Mutating a nanobody against a DUF4298 protein

The target is a DUF4298 domain-containing protein from Neobacillus.

Target sequence: MEQIIQFDNQLMEKILILEEECQKLSEQFKLQFQTEFQQGQSLSIDVVRLRKGKEASSDDLFEEDYESFIEIGLEHDGEYFPNGYIPLWKCKCEWLQKTGYLTCREIDDIKKTLTALLNEMVEDYGQETP

Starting nanobody, numbered sequentially and not by an antibody scheme: QVQLVESGGGLVQTGDSLRLSCAASGRTDSINVMGWFRQAPGKERELVAAINRFGTRSYYADFAKGRFTISRDNAKNMLYLRMSSLKPEDTAVYYCAASTGPGRRFSVENIDYWGQGTQVTVSS

Predicted structure:
């Protein structure tokens, strides 16, 4: 992740666009890969926004302890099996200064990462059921 | 570099409760999934419970369901396992475990960091 110390409207717009593009990508990949899993298995891919462990919105993206990430998992028999995440943006207060951390991955790199994760999940779960 | 240190093990009687703790230190921001494994004498290490990075979702092995509760406090870098209704079959060394990186099933081969283990002994 790239460290950022200058917080302006251009950065805000860049983060908002990134989070929106990742949400659209997450929805596309969910639809594409759901058919690789068995009945009763529910794929979850979403952009999650948290601040201090609580749900947050994009209005909070410059607030201390805000973070956003793509979360990937599989629900089966009412349980969530946590598989991973892809960090997008994080805002922290370090050395009495606000510091941001932005993903260095472009959208195509995020696609490759999601594809690799999802193919591994399909191999682990999608082949085991008669 | 992440260090995991378990505590809270001991000798208890059947039906007792016990709470295990695991303190994480070092590069704790790199940790994704945490969990507990156990190993009884002469047996392979097996998953007990796992919890996601944010402490909001968890998984339990069948033998642990309804008796054990995993929880995580990221502000304190602590992982917990509360065990109730303990049985002699629960006698084992319990290990704190952590993985880094995305997209991995939480299993022995994918664990990046292990604690030293804490002994739990449940007498009849």
């Amino acid at each position: 992740m790239e460290q950022i110390i200058q917080f302006d409207n251009q950065l805000m717009e860049k983060i908002l666009i990134l989070e929106e593009e990742c949400q659209k990508l997450s929805e596309q990949f969910k639809l594409q890969f759901q058919t690789e899993f068995q009945q009763g298995q529910s794929l979850s891919i979403d952009v999650v926004r948290l601040r201090k462990g609580k749900e947050a919105s994009s209005d909070d993206l410059f607030e201390e302890d805000y973070e956003s990430f793509i979360e990937i998992g599989l629900e089966h028999d009412g349980e969530y099996f946590p598989n991973g995440y892809i960090p997008l943006w994080k805002c922290k207060c370090e050395w009495l200064q606000k510091t941001g951390y932005l993903t260095c991955r472009e959208i195509d790199d995020i696609k490759k990462t999601l594809t690799a994760l999802l193919n591994e999940m399909v191999e682990d779960y999608g082949q085991e059921t008669p | 570099q992440v260090q995991l240190v378990e505590s809270g093990g001991g000798l208890v009687q059947t039906g007792d409760s016990l709470r295990l703790s695991c303190a994480a230190s070092g590069r704790t921001d790199s940790i994704n999934v945490m969990g507990w494994f156990r190993q009884a004498p002469g047996k392979e290490r097996e998953l007990v419970a796992a919890i996601n990075r944010f402490g909001t979702r968890s998984y339990y092995a069948d033998f642990a369901k309804g008796r054990f509760t995993i929880s995580r406090d990221n502000a304190k870098n602590m992982l917990y396992l509360r065990m109730s209704s303990l049985k002699p079959e629960d006698t084992a060394v319990y290990y704190c475990a952590a993985s880094t990186g995305p997209g991995r099933r939480f299993s022995v081969e994918n664990i990046d960091y292990w604690g030293q283990g804490t002994q739990v002994t449940v007498s009849s």

All structures and mutation effects described here come from computation, and none has been measured in an experiment.

Q: The starting nanobody is the first parent, the design against which mutations are judged. What does N32->L/F54->V/R57->I do to it?

A: These mutations are predicted to destabilize the complex. They put aliphatic side chains in place of an amide in CDR1 and a ring and a positive charge in CDR2. Neither design can be placed reliably on the target, so no contacts explain the result.

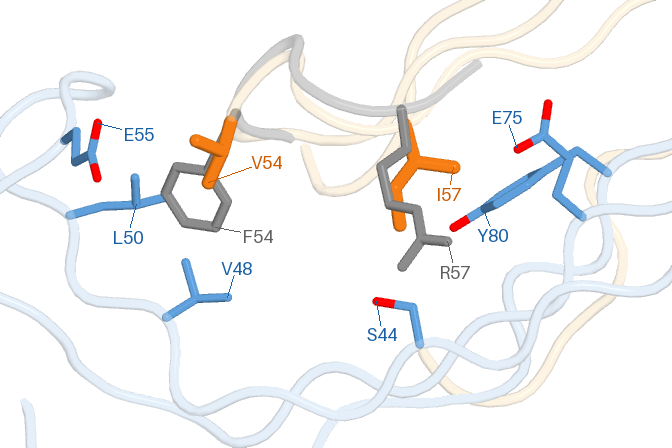
F54->V/R57->I near target L50, E75 and Y80, with the parent laid onto the variant's pose; old side chains are gray, new ones orange and target residues blue. Dashes in these pictures mark polar contacts in a single prediction; a bond that most other predictions lack is treated as absent in the text.

Q: What is the effect of R53->H alone, in CDR2?

A: Predicted stability is essentially unchanged, and the parent stays. A long, charged side chain becomes a compact ring, but the nanobody's position remains uncertain.

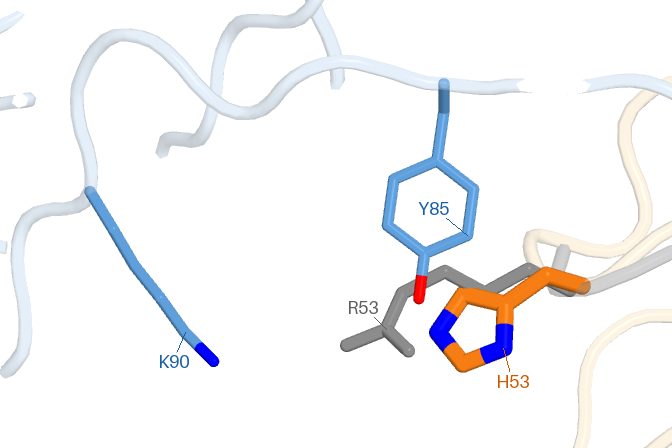
R53->H with target Y85 and K90.

Q: How does F54->L/G103->R/R105->Y fare?

A: It is predicted to destabilize the complex. CDR2 loses a ring, while CDR3 gains one and has a positive charge moved onto a former glycine site. With no dependable pose, the cause is unknown.

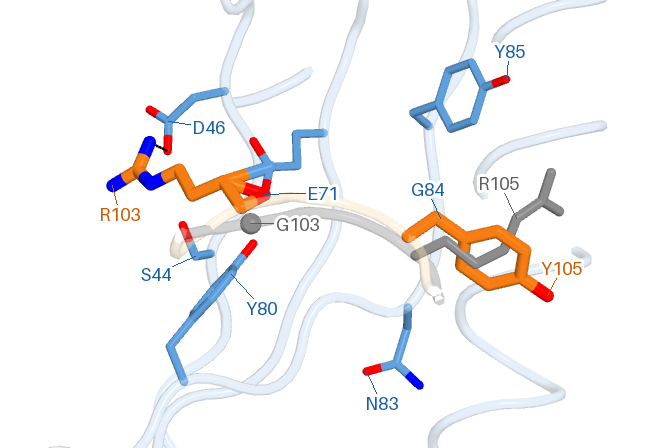
G103->R/R105->Y near target E71, Y80, N83 and Y85, with the parent laid onto the variant's pose.

Q: What about R57->V/G103->Q?

A: The prediction is again a destabilized complex. The pair removes a charge from CDR2 and a flexible glycine from CDR3, but the binding geometry is still too uncertain to show whether either matters.

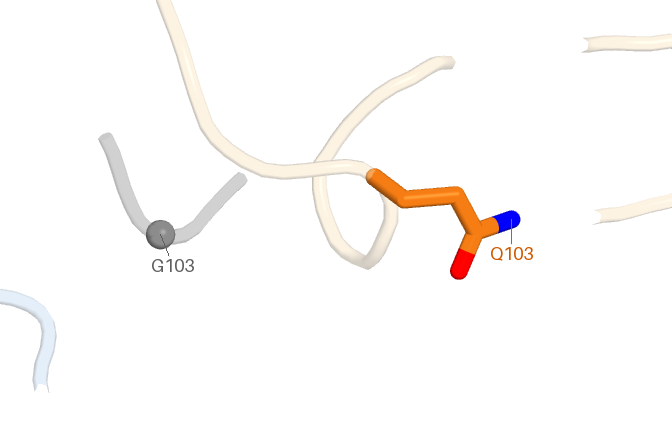
G103->Q, with the parent superimposed on the variant's pose.

Q: What happens with R53->H/F54->P/G101->R?

A: This set is predicted to stabilize the complex greatly, and it becomes the parent. A well-defined pose appears on the target's strands. Binder H53 packs against target Y85 and hydrogen-bonds to it, while binder P54 rests against target F69 and Y85. Binder R101 has no consistent partner.

Proline stacks well on aromatic rings and restricts its own backbone, so it may both fit this patch and shape CDR2. R53->H did little alone, which suggests that at least one of the other mutations is needed, but the trial cannot divide the credit.

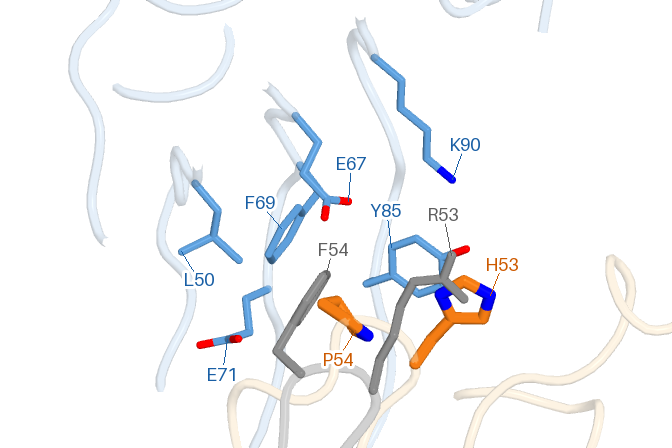
F54->P and R53->H with target L50, F69, E71 and Y85.

Q: On this parent, what does V33->I in CDR1 do?

A: It is predicted to stabilize the complex and is carried forward. Both valine and isoleucine lie against target P82 and N83. Since the partners are the same, the likely gain is that isoleucine's extra carbon fills the space more completely.

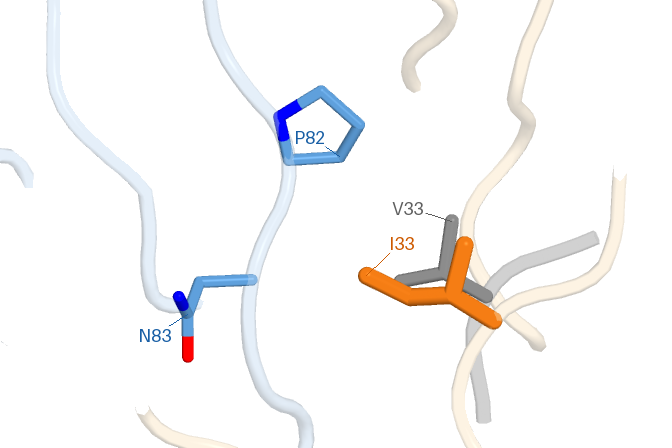
V33->I beside target P82 and N83.

Q: How does the complex respond to H53->S/T56->Y/G103->Y?

A: Strong destabilization is predicted, although the tyrosines find partners. Binder Y56 hydrogen-bonds to target E71, as threonine did, and adds packing on target L50 and F69. Binder Y103 lies against target L117 and M121, and its backbone bonds to target P82 and Y125 instead of N83.

Against this, binder S53 only grazes target Y85, where histidine packed. Binder I33 also loses target N83, binder P102 loses target L117, and the backbone of binder R105 loses its bond to target D124. The new contacts seem to come at the expense of more useful ones, though no single mutation can be blamed.

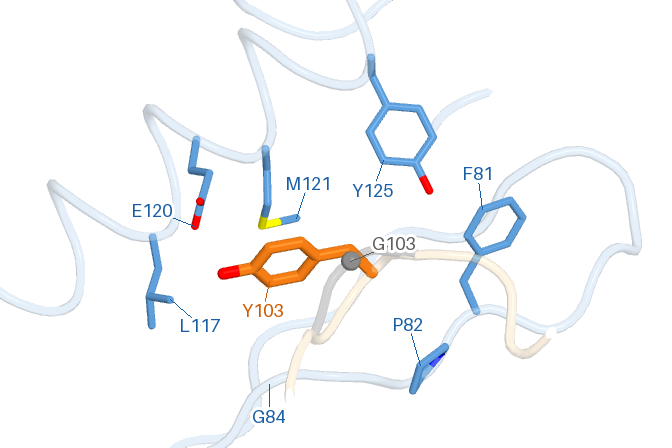
G103->Y among target P82, L117, M121 and Y125, with the parent laid onto the variant's pose.

Q: What follows from Y59->I/G103->K?

A: The pair is predicted to destabilize the complex severely. In the parent, binder Y59 packs against target F81, and the backbone of binder G103 hydrogen-bonds to target N83. The variant has no reliable pose. Losing the aromatic pairing could be responsible, as could placing a long, charged lysine near the hydrophobic target residues L117 and M121.

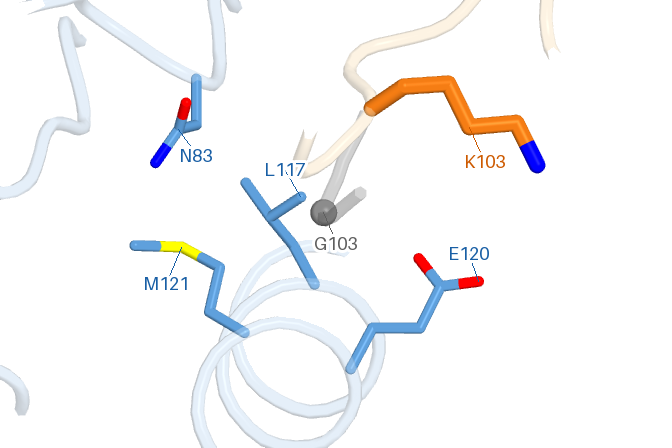
G103->K with target N83, L117, E120 and M121.

Q: Within CDR3, what does P102->G/R105->N do?

A: A large destabilization of the complex is predicted. Binder P102 packed on target L117, whereas glycine merely brushes that area. Binder N105 retains a backbone hydrogen bond to target D124 and packing on target Y125, but a neutral amide cannot keep arginine's salt bridge to D124.

The effects spread: binder R104 loses its salt bridge to target E120, and binder N32 loses its bond to target N83. A more flexible, less positive loop probably holds this acidic helix poorly.

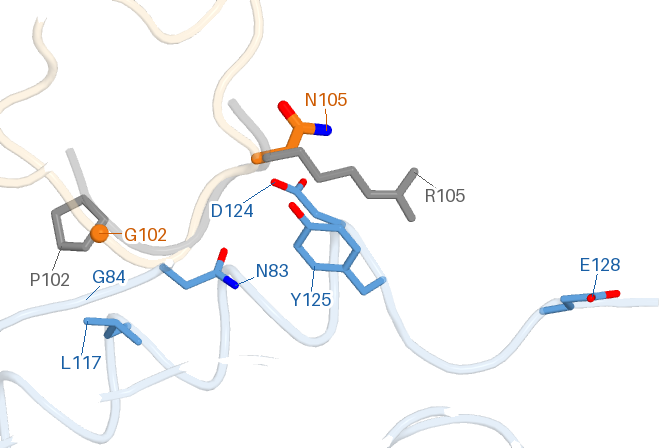
P102->G/R105->N with target N83, L117, D124 and Y125.

Q: What is the result of N32->K/Y59->P/P102->E?

A: Together they are predicted to destabilize the complex. Binder K32 finds no lasting contact to replace asparagine's hydrogen bond to the backbone of target N83. Binder P59 still touches target F81. Binder E102 leaves target L117, packing on target G84 and bonding to the backbone of target Y85.

The pose also shifts. Binder H53 and T56 gain contacts, but binder I33, N52 and P54 lose theirs with target N83, E71 and F69, respectively. With so much rearranged, the cost cannot be traced to one mutation.

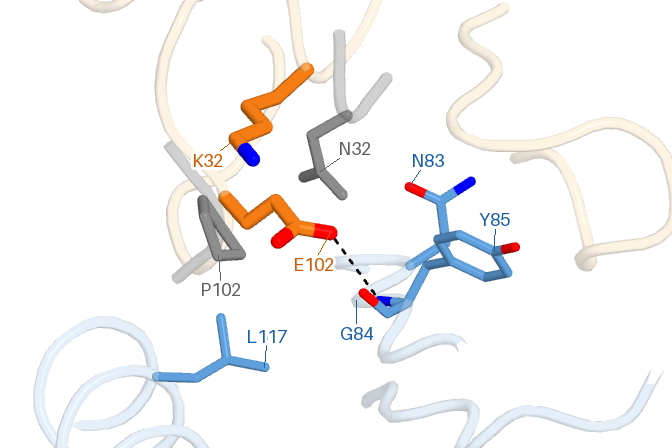
P102->E and N32->K with target N83, G84, Y85 and L117.

Q: What does I33->A do on its own?

A: It is predicted to destabilize the complex sharply. Alanine still reaches target P82 but no longer target N83, and the hydrogen bonds from binder N32 and G103 to N83 disappear too. Taken with V33->I, this suggests that hydrophobic bulk at binder position 33 fills a space and supports the polar contacts around it.

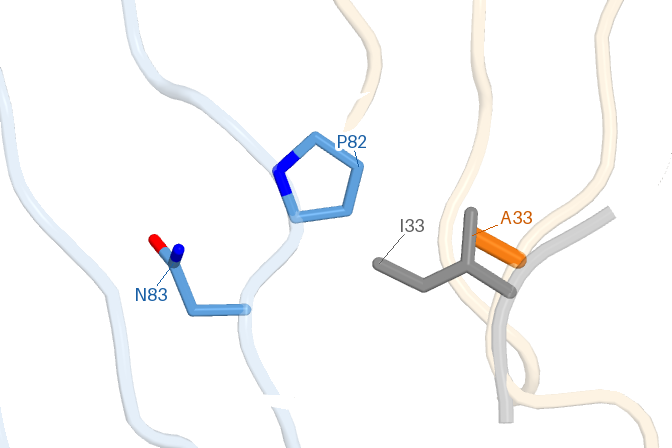
I33->A beside target P82 and N83.

Q: And the single mutation G103->L?

A: The complex is predicted to be greatly destabilized. Glycine's backbone bonded to target N83, and with leucine the nanobody can no longer be placed with confidence. Arginine, glutamine, tyrosine and lysine at this position all appeared in unfavorable combinations, but here the site is tested alone. Even a side chain chemically suited to target L117 and M121 is costly, so the loop probably depends on glycine's small size or backbone freedom.

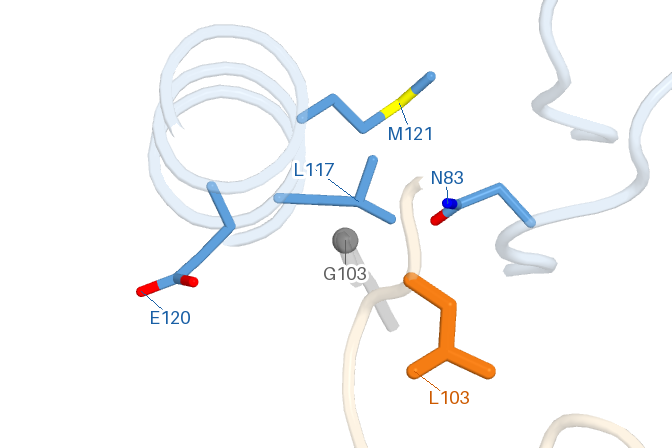
G103->L near target N83, L117, E120 and M121, with the variant laid onto the parent's pose.

Q: In CDR2, how does P54->L/T56->S compare with the parent?

A: It is predicted to destabilize the complex by a wide margin. Binder L54 keeps target F69 but exchanges target Y85 for L50. Binder S56 has a hydroxyl, yet does not maintain threonine's hydrogen bond to target E71. In CDR3, binder G103 loses its bond to target N83 and binder R105 its salt bridge to target D124, suggesting that the fit of one loop affects the seating of another.

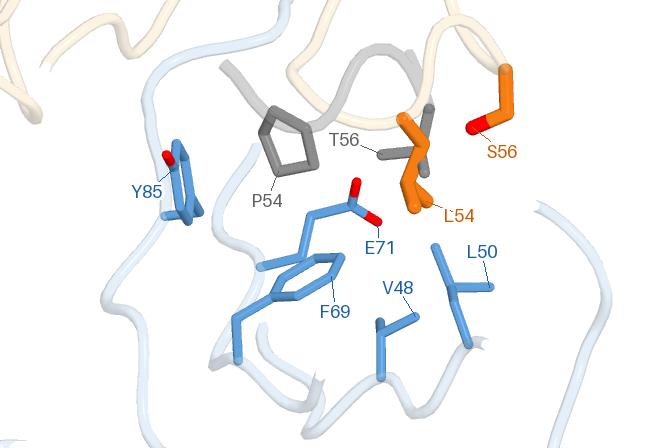
P54->L/T56->S with target L50, F69, E71 and Y85.

Q: What happens when H53->R restores the starting residue?

A: The reversal is predicted to destabilize the complex. Both side chains pack on target Y85, so the contacts do not explain the difference. A compact ring may sit against tyrosine more favorably than a flexible arginine does. The two were about equal in the starting design, so any such advantage appears to depend on the mutations acquired since.

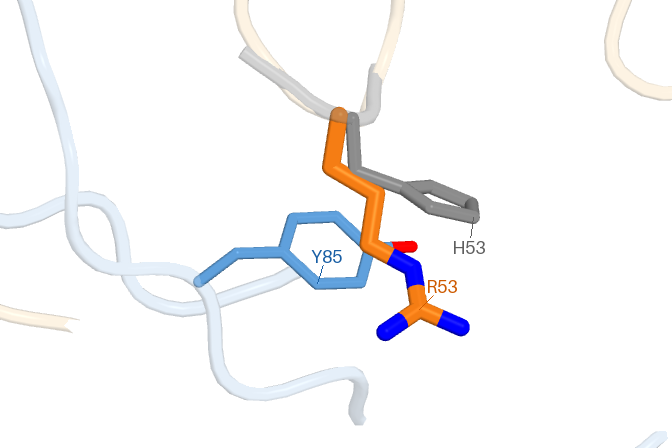
H53->R beside target Y85.

Q: What does P54->L do when binder T56 is left in place?

A: Alone, it is still predicted to destabilize the complex strongly. Proline's packing on target F69 and Y85 gives way to an uncertain pose. Leucine is thus unfavorable with or without T56->S. Because it too is hydrophobic, proline's value probably lies in its ring shape or its constraint on the loop.

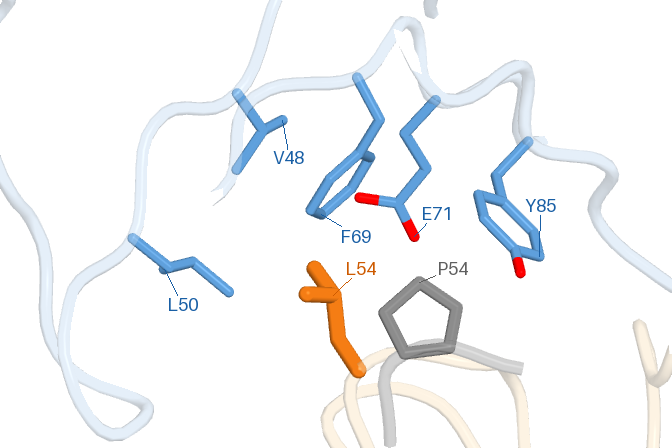
P54->L with target V48, L50, F69 and Y85.

Q: How does N32->H in CDR1 fare?

A: Destabilization of the complex is predicted. Histidine packs on target N83 but gives up asparagine's hydrogen bond to that residue's backbone, and binder I33 loses its contact with N83. There are apparent gains: binder N52 and R57 reach target P82, and binder D62 is no longer close to the like-charged target E79. These seem not to compensate, perhaps because the small amide both bonds well and leaves room for I33.

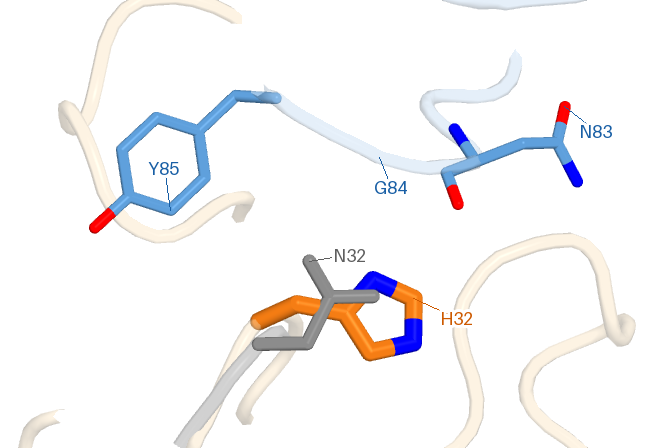
N32->H with target N83, G84 and Y85.

Q: What is the effect of S58->A/P102->Q?

A: The pair is predicted to stabilize the complex and is kept. Binder position 58 only skims target Y80 and P82, whether serine or alanine. Binder Q102 preserves proline's packing on target L117, adds packing on target G84 and hydrogen-bonds to the backbone of target Y85. The gain comes despite a lost salt bridge between binder R57 and target E71.

Glutamine can pack with its stem while bonding through its neutral tip, whereas the earlier glutamate reached Y85 without keeping L117. That is a plausible explanation, but neither mutation is tested alone.

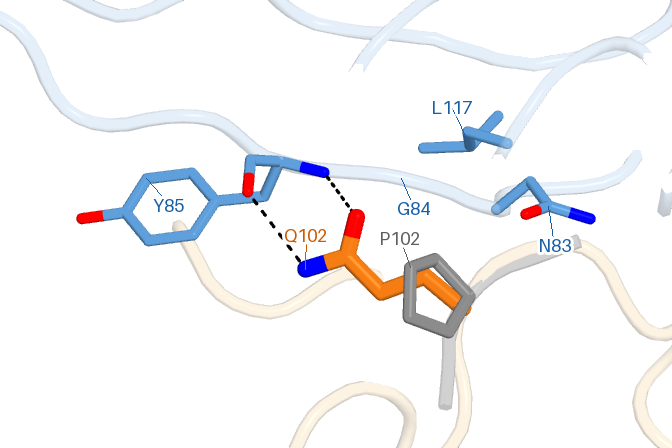
P102->Q with target N83, G84, Y85 and L117.

The best design overall carries V33->I/R53->H/F54->P/S58->A/G101->R/P102->Q. It has a confidently modelled interface and is predicted to form a far more stable complex than the starting nanobody.

Final sequence: QVQLVESGGGLVQTGDSLRLSCAASGRTDSINIMGWFRQAPGKERELVAAINHPGTRAYYADFAKGRFTISRDNAKNMLYLRMSSLKPEDTAVYYCAASTRQGRRFSVENIDYWGQGTQVTVSS

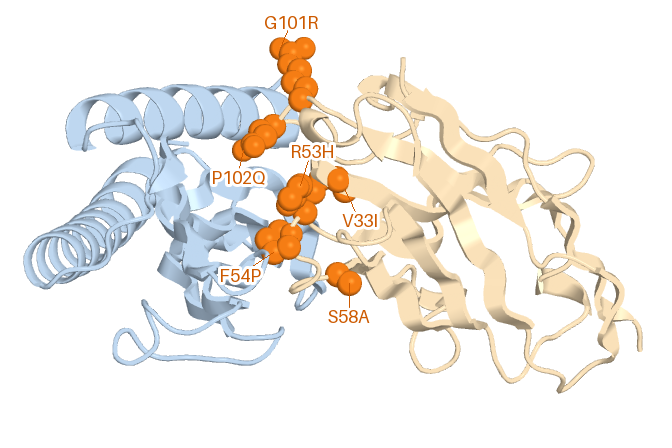
The whole final complex, with the target pale blue, the binder pale orange and side chains that differ from the start as orange spheres.

On the target's strands, the predictions favor closely fitted side chains: proline at binder position 54 against target F69 and Y85, histidine at 53 against Y85, isoleucine at 33 over target P82 and N83, and asparagine at 32 bonding to the N83 backbone. Glycine is favored at binder position 103, where the main chain meets N83. Single mutations support each of these choices.

Other preferences rest on combined mutations or modelled contacts alone. Binder Q102 links target Y85 and L117, binder N52 and T56 offer hydrogen bonds to target E71, and binder Y59 provides an aromatic partner for target F81. The target's acidic residues are met by positive charges. In the final model, binder R101, R104 and R105 form salt bridges to the helix bearing target E120 and D124, binder R57 pairs with target E75, and the binder's framework K65 pairs with target E79.

The predictions argue against adding a side chain at binder position 103, shrinking 33, putting leucine at 54 or arginine at 53, or enlarging 32. They also disfavor new contacts that come at the price of the existing ones around target N83, Y85 and D124.